The surface this nanobody covers on its target, the ribosomal-processing cysteine protease Prp from Helcococcus, is formed mainly by a helix and the strand beside it. Structures and changes in binding all come from a computer model that rates predicted interfaces, not from measurement.

Target sequence: MIKVKIYTKKDIIKGFEITGHALYADPGNDIVCSAVTMLAVNTIDTFTDILMKEDDINYVFDNNLAKLLLKEDENIENNHDSQLILKKFELGIKSLVKHYGKFIRVDYMEV

Starting nanobody: EVQLVESGGGLVQAGGSLRLSCVASGINISNNQMAWYRQPPGNERDWVATIVGKMIVYADSVKGRFTVSRDNAKNTLYLQMNSLEPEDTATYYCWDFNNDIWGQGTLVTVSS

The predicted pose of the binder on its target:
């Protein structure tokens, strides 16, 4: 069971947290685990390697946890590109719910 | 006792509308991932729609005709079904994914 928390503050996305199965690819991993892992890694890497905003986020990626949170700063939180990338992440989760909804649990957490 | 109770099913002519309700007791469903499924006579249970927070996802067969909503004050999930077709005939179930609890279902029959 893959568990996805989406952290929100009013109308913005603050970040995400993914747990439930090993996030590192092992022999026999299912499609949902691989897809969620790729979404998480790609989102984190976009902040660090494309947007060059590593200083704007707190993040963790290991075998049991993938997490990203925007730092508490109005300019960071309301940045257009950061919100676009986080909304793109949310759209990816929505697609997985549509196609694999029995295997993925989503929680929205207002912070 | 935790339970989900569906209601609002019945006989309706093609092109008509129905609104189904799913009332939860013993749990609060406001933040839960909830779904509607349907089981046509003699067939397996098919996914209809899922709602969690502001995310709502529909099966292609019902998109544009069905609308899911939730009333947190009444601890109730709704399915508004418009432009009903005979192929929509089924027993409709609500499912709380977080607690793995199903309702007993409500029958919808769409006649031509």
């Amino acid at each position: 069971m893959i568990k996805v928390k989406i952290y929100t503050k009013k109308d913005i996305i603050k970040g995400f947290e993914i747990t439930g199965h090993a996030l590192y690819a092992d022999p026999g991993n299912d499609i949902v685990c691989s897809a969620v892992t790729m979404l998480a890694v790609n989102t984190i890497d976009t902040f660090t390697d494309i947007l060059m905003k590593e200083d704007d986020i707190n993040y963790v990626f290991d075998n049991n946890l993938a997490k990203l949170l925007l730092k508490e700063d109005e300019n960071i939180e309301n940045n257009h590109d950061s919100q676009l990338i986080l909304k793109k992440f949310e759209l990816g989760i929505k697609s997985l719910v549509k196609h694999y909804g029995k295997f993925i649990r989503v929680d929205y957490m207002e912070v | 006792e935790v339970q989900l109770v569906e209601s609002g099913g019945g006989l309706v002519q093609a092109g008509g509308s129905l609104r189904l309700s799913c009332v939860a007791s013993g749990i609060n469903i406001s933040n839960n991932q909830m779904a509607w499924y349907r089981q046509p006579p003699g067939n397996e249970r098919d996914w209809v729609a899922t709602i969690v927070g502001k995310m709502i996802v529909y099966a292609d067969s019902v998109k544009g005709r069905f609308t899911v909503s939730r009333d947190n004050a009444k601890n109730t999930l709704y399915l508004q079904m418009n432009s009903l077709e005979p192929e929509d005939t089924a027993t409709y179930y609500c499912w709380d994914f977080n607690n793995d609890i199903w309702g007993q279902g409500t029958l919808v029959t769409v006649s031509s």

Residues are numbered sequentially along each chain, not by an antibody scheme. Every replacement is made in the nanobody, on the running best, which changes only when a candidate beats it.

## Gln33Ile

Gln33 in CDR1 hydrogen-bonds to the backbone of target Ile104 and Val106, so what does Gln33Ile do? Predicted binding is much weaker, and the nanobody cannot be placed reliably. Isoleucine's side chain forms no hydrogen bonds, which probably leaves the target's strand without its partner.

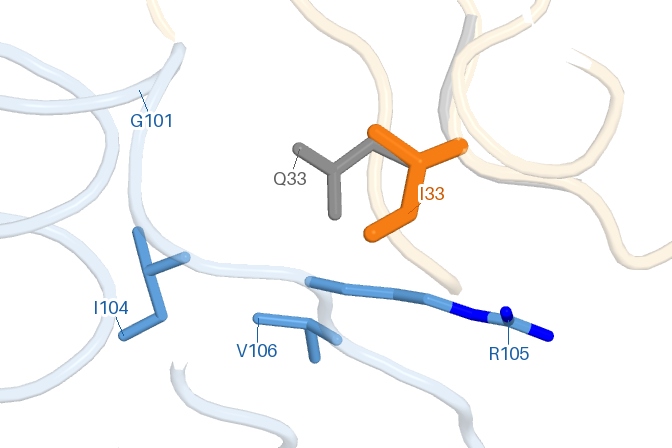
Gln33Ile is overlaid on the earlier pose near target Ile104 and Val106, with the old side chain gray, the new one orange and target residues blue. Only one of the repeated predictions is pictured each time, with dashes for its possible hydrogen bonds; the text follows the consensus of the predictions, so the two can differ.

## Gln33Met

How does Gln33Met, unbranched and closer to glutamine in shape, fare against the same target backbone? The predicted loss is large, and the pose is again uncertain. Reach and flexibility seem insufficient without the amide, which can both donate and accept hydrogen bonds.

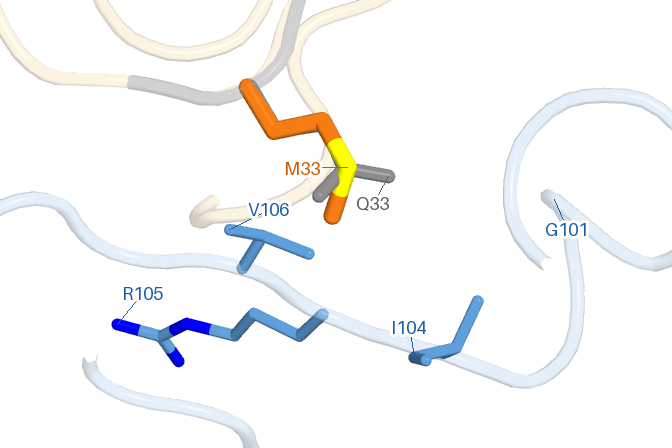
Gln33Met is overlaid on the earlier pose near target Ile104 and Val106.

## Ile56Ser

Ile56 in CDR2 only grazes target Lys94, so what follows from Ile56Ser? The modelled interface deteriorates, and no dependable pose emerges. So faint a contact hardly explains this, though isoleucine may support the nanobody's own fold.

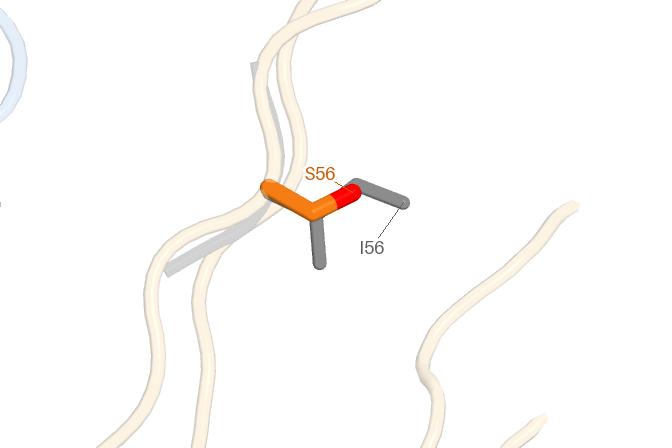
Ile56Ser is shown with no target residue close enough to draw.

## Phe97Leu

What comes of Phe97Leu in CDR3, where the ring rests against target Met1, Lys102, Ile104 and Arg105? Predicted binding is stronger, and this candidate becomes the running best. Leucine keeps the contacts with target Met1 and Arg105. A smaller hydrophobic group may sit more comfortably here, even though it touches less.

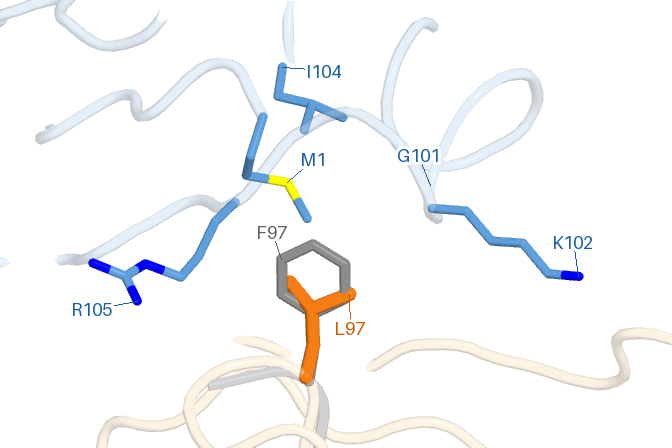
Phe97Leu is shown among target Met1, Lys102, Ile104 and Arg105.

## Asn98Arg

Asn98 in CDR3 lies against target Arg105 and hydrogen-bonds to target Asp107, so how does Asn98Arg fare? It is expected to hurt badly, and the binding position becomes uncertain. Arginine could in principle pair with the aspartate, but it is probably too long and brings positive charge beside target Arg105.

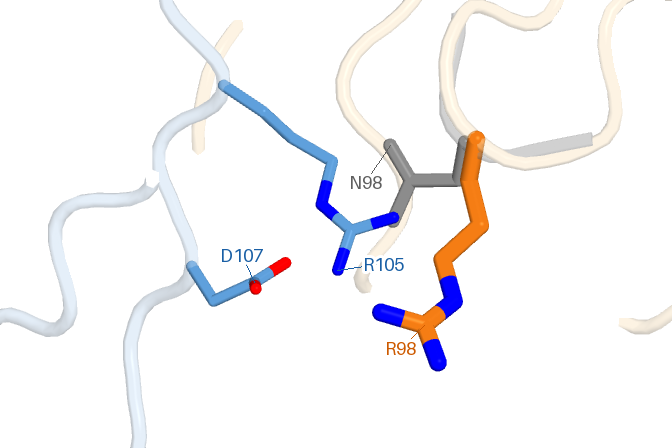
Asn98Arg is overlaid on the earlier pose near target Arg105 and Asp107.

## Asn32His

What is the effect of Asn32His, at a CDR1 position with no consistent hold on the target? The candidate is inferior by the score. Histidine finds no lasting partner either, so the contacts leave this result unexplained.

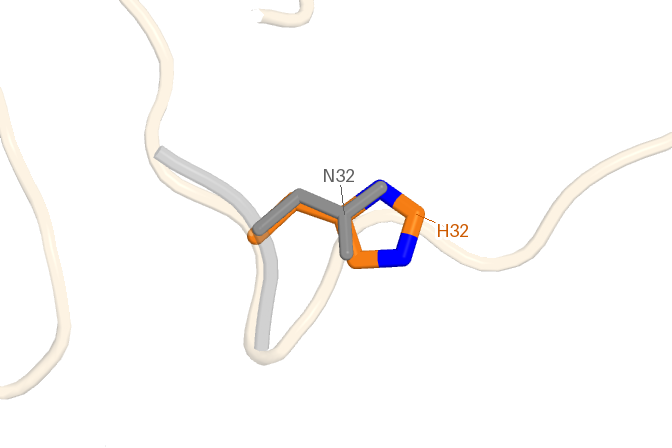
Asn32His is shown with no target residue near enough to draw.

## Tyr58Ala

Tyr58 in CDR2 just brushes target Lys98, so what happens with Tyr58Ala? The modelled interface improves, and the replacement is carried forward. Alanine's contact is equally faint, but nanobody Leu97 now meets target Lys102. Removing the ring may let the nanobody settle differently, although the contacts give no direct explanation.

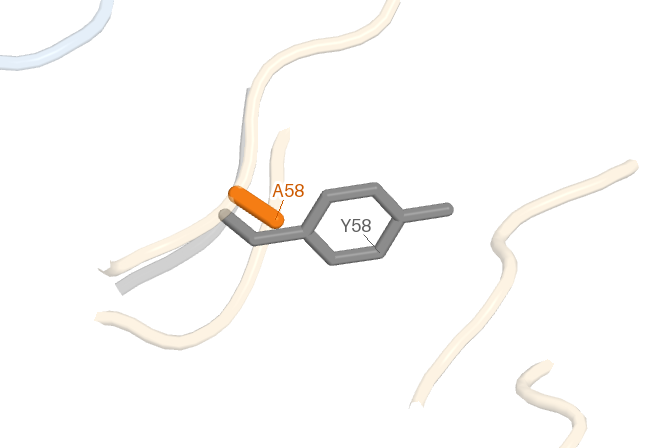
Tyr58Ala is shown with no target residue within drawing range.

## Trp95Gln

How does Trp95Gln play out in CDR3, where tryptophan leans on target Lys102? A large predicted loss follows, with no trustworthy pose. A broad aromatic ring suits lysine's hydrocarbon stem, and the smaller, polar glutamine probably cannot supply that surface.

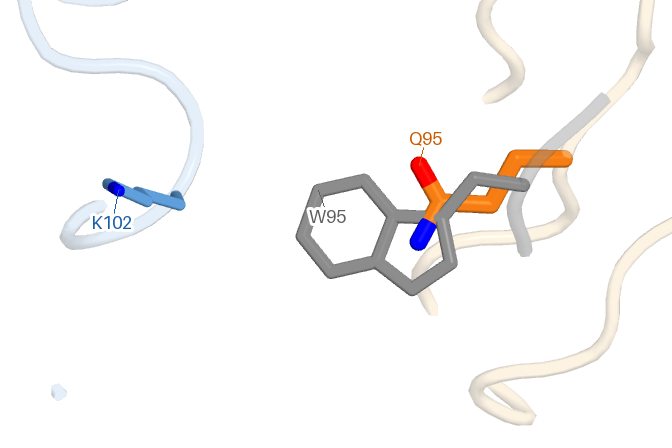
Trp95Gln is shown beside target Lys102.

## Gln33Ile with Leu97 and Ala58

With Leu97 and Ala58 in place, and Gln33 still bonded to the backbone of target Ile104 and Val106, what does Gln33Ile do? Predicted binding is again far weaker and the placement unreliable. The apparent need for these hydrogen bonds persists despite the changes elsewhere.

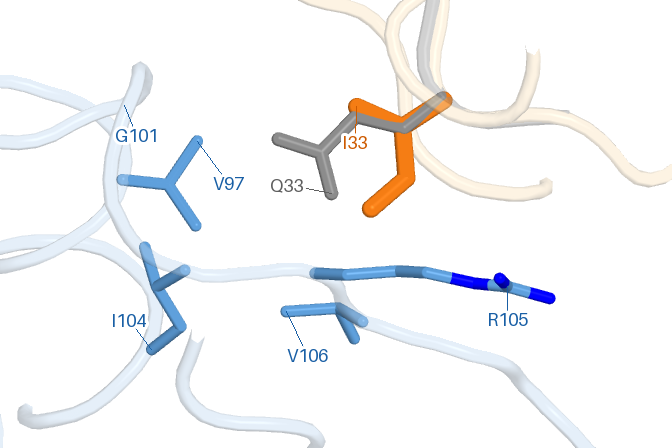
Gln33Ile is overlaid on the earlier pose near target Val97, Ile104 and Val106.

## Leu97Asn

Leu97 sits against target Met1, Lys102 and Arg105, so what does the similarly sized Leu97Asn bring? The modelled interface deteriorates sharply. Asparagine only skims target Met1, Gly101, Ile104 and Arg105. Taken with phenylalanine and leucine, this suggests the position needs hydrophobic character as well as moderate size.

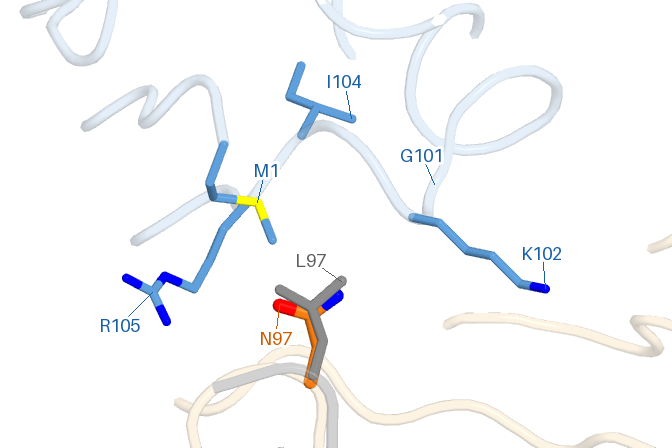
Leu97Asn is shown among target Met1, Gly101, Lys102, Ile104 and Arg105.

## Asn98Tyr

What happens with Asn98Tyr, where asparagine at this stage rests on target Arg105? The candidate is far inferior by the score, and its pose is in doubt. Tyrosine is neutral, so charge cannot account for both replacements here. Excess bulk is the likelier shared cause.

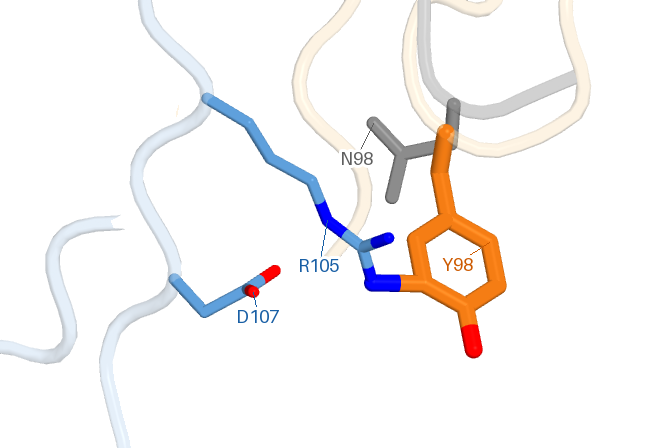
Asn98Tyr is shown near target Arg105 and Asp107.

## Ile56Ser with Leu97 and Ala58

How does Ile56Ser fare on the current running best, where Ile56 still makes only glancing contact with target Lys94? This time the predicted loss is large, again without a reliable pose. The contacts still do not explain it, but a structural role for isoleucine would fit both results.

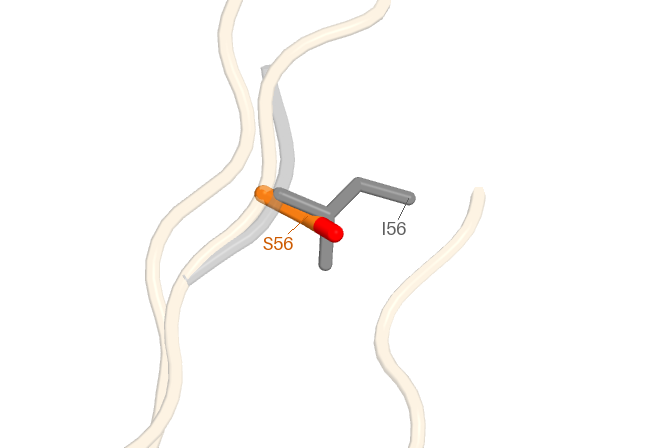
Ile56Ser is shown with no nearby target residue to draw.

## Gly53Gln

Gly53 in CDR2 scarcely reaches target Tyr108, so what results from Gly53Gln? Predicted binding weakens greatly, and the nanobody has no well-defined placement. Glycine takes little room and permits unusual backbone angles, and this loop may depend on either property.

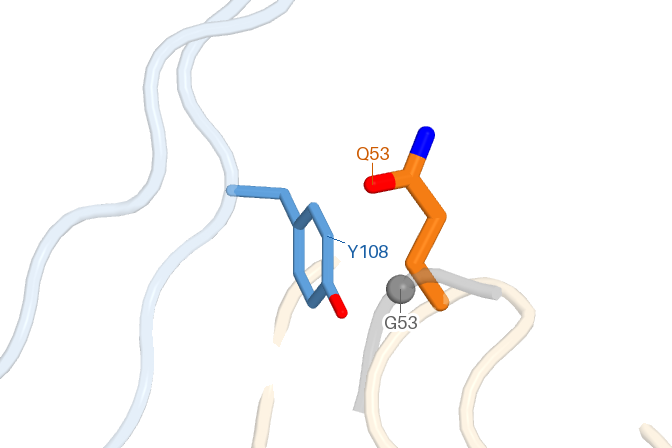
Gly53Gln is shown beside target Tyr108.

## Lys54Arg

What does Lys54Arg do in CDR2, where lysine lightly touches target Asp11? It yields a predicted gain and joins the running best. Arginine hydrogen-bonds to the backbone of target Asp11, lies against target Ile13 and Tyr108, and forms a salt bridge with target Glu90. The backbone of nanobody Ile56 also gains a hydrogen bond to target Lys94, while Leu97 loses touch with target Met1. The charge is unchanged, so the benefit probably comes from arginine's broad, flat tip, which can engage several partners at once.

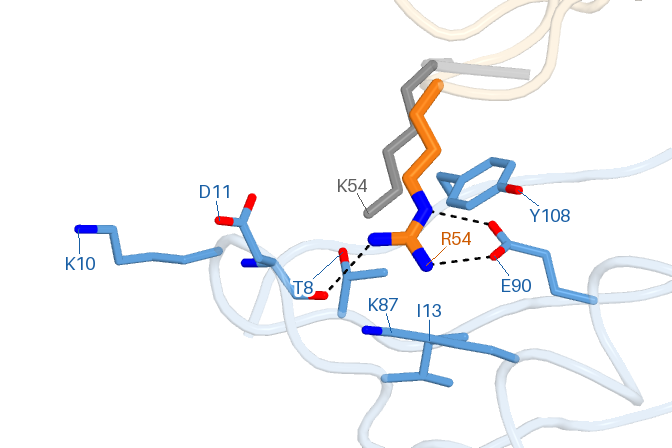
Lys54Arg is shown among target Asp11, Ile13, Glu90 and Tyr108.

## Arg54Val

With Arg54 engaging target Asp11, Ile13, Glu90 and Tyr108, what follows from Arg54Val? The replacement is expected to hurt. Valine retains only the contact with target Tyr108, and the bond from nanobody Ile56 to target Lys94 disappears. A short nonpolar side chain apparently cannot stand in for arginine's reach and polar interactions.

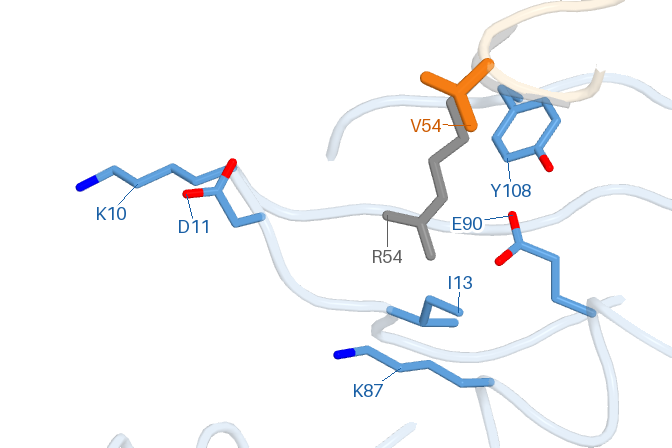
Arg54Val is shown among target Asp11, Ile13, Glu90 and Tyr108.

## Gly53Asp

How does Gly53Asp compare, given glycine's marginal contact with target Tyr108? Predicted binding is weaker. Aspartate does settle against the tyrosine, but neighboring Arg54 loses its interactions with target Asp11, Ile13 and Glu90. As with glutamine, adding a side chain probably disturbs the loop, here at the expense of more valuable contacts.

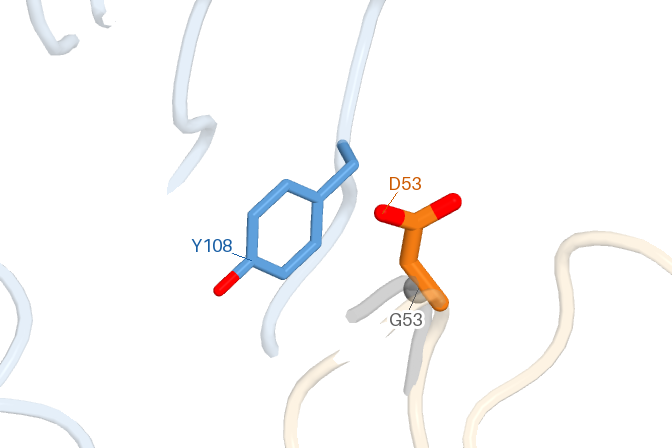
Gly53Asp is shown beside target Tyr108.

## Val52Asp

Val52 in CDR2 nestles against target Val106 and Tyr108, so what comes of Val52Asp? The modelled interface deteriorates severely, leaving no dependable pose. Burying a charge against this hydrophobic patch would strip it of water without offering a countercharge, which likely explains the loss.

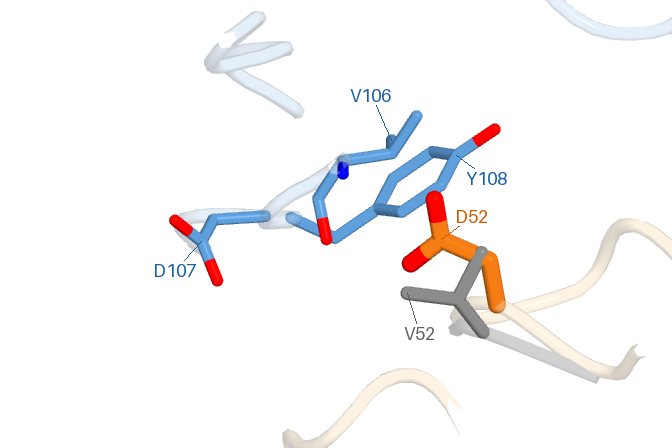
Val52Asp is overlaid on the earlier pose near target Val106, Asp107 and Tyr108.

## The overall best

The best design combines Phe97Leu, Tyr58Ala and Lys54Arg. Its predicted binding is far stronger than that of the starting nanobody, and its interface is modelled with confidence.

Final nanobody: EVQLVESGGGLVQAGGSLRLSCVASGINISNNQMAWYRQPPGNERDWVATIVGRMIVAADSVKGRFTVSRDNAKNTLYLQMNSLEPEDTATYYCWDLNNDIWGQGTLVTVSS

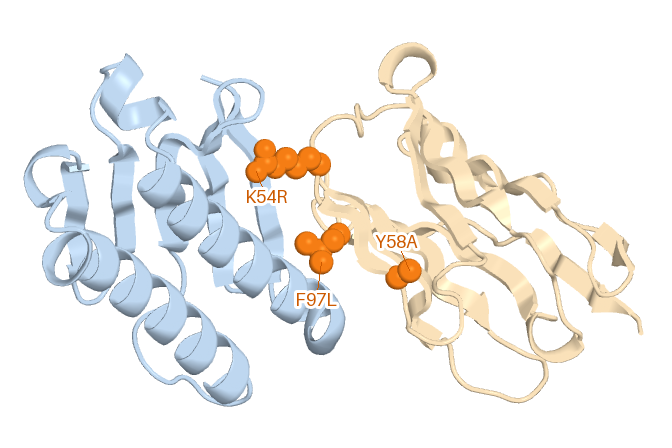
The final complex is shown with the target pale blue, the nanobody pale orange and the side chains that differ from the start as orange spheres.

## What this target wants

Along the target's strand, the predictions favor a glutamine at nanobody position 33 to hydrogen-bond with the backbone of Ile104 and Val106. They also favor hydrophobic Val52 against target Val106 and Tyr108, and a moderately sized hydrophobic Leu97 with a compact Asn98 beside target Arg105.

At the target's helix, they favor aromatic Trp95 against Lys102, and Arg54 linking target Glu90 to Asp11, Ile13 and Tyr108. Nanobody Tyr37, Trp47, Thr50, Met55 and Val57 also cover this helix, and Asp60 forms a salt bridge with target Lys98, but no candidate tests these positions.

Among nanobody residues that make little side-chain contact, the predictions prefer to keep Asn32, Gly53 and Ile56, and to have alanine rather than tyrosine at 58. They argue against nonpolar replacements at 33, polar or charged ones at 52, 95 and 97, bulk at 98, a short nonpolar residue at 54 and added side chains at 53.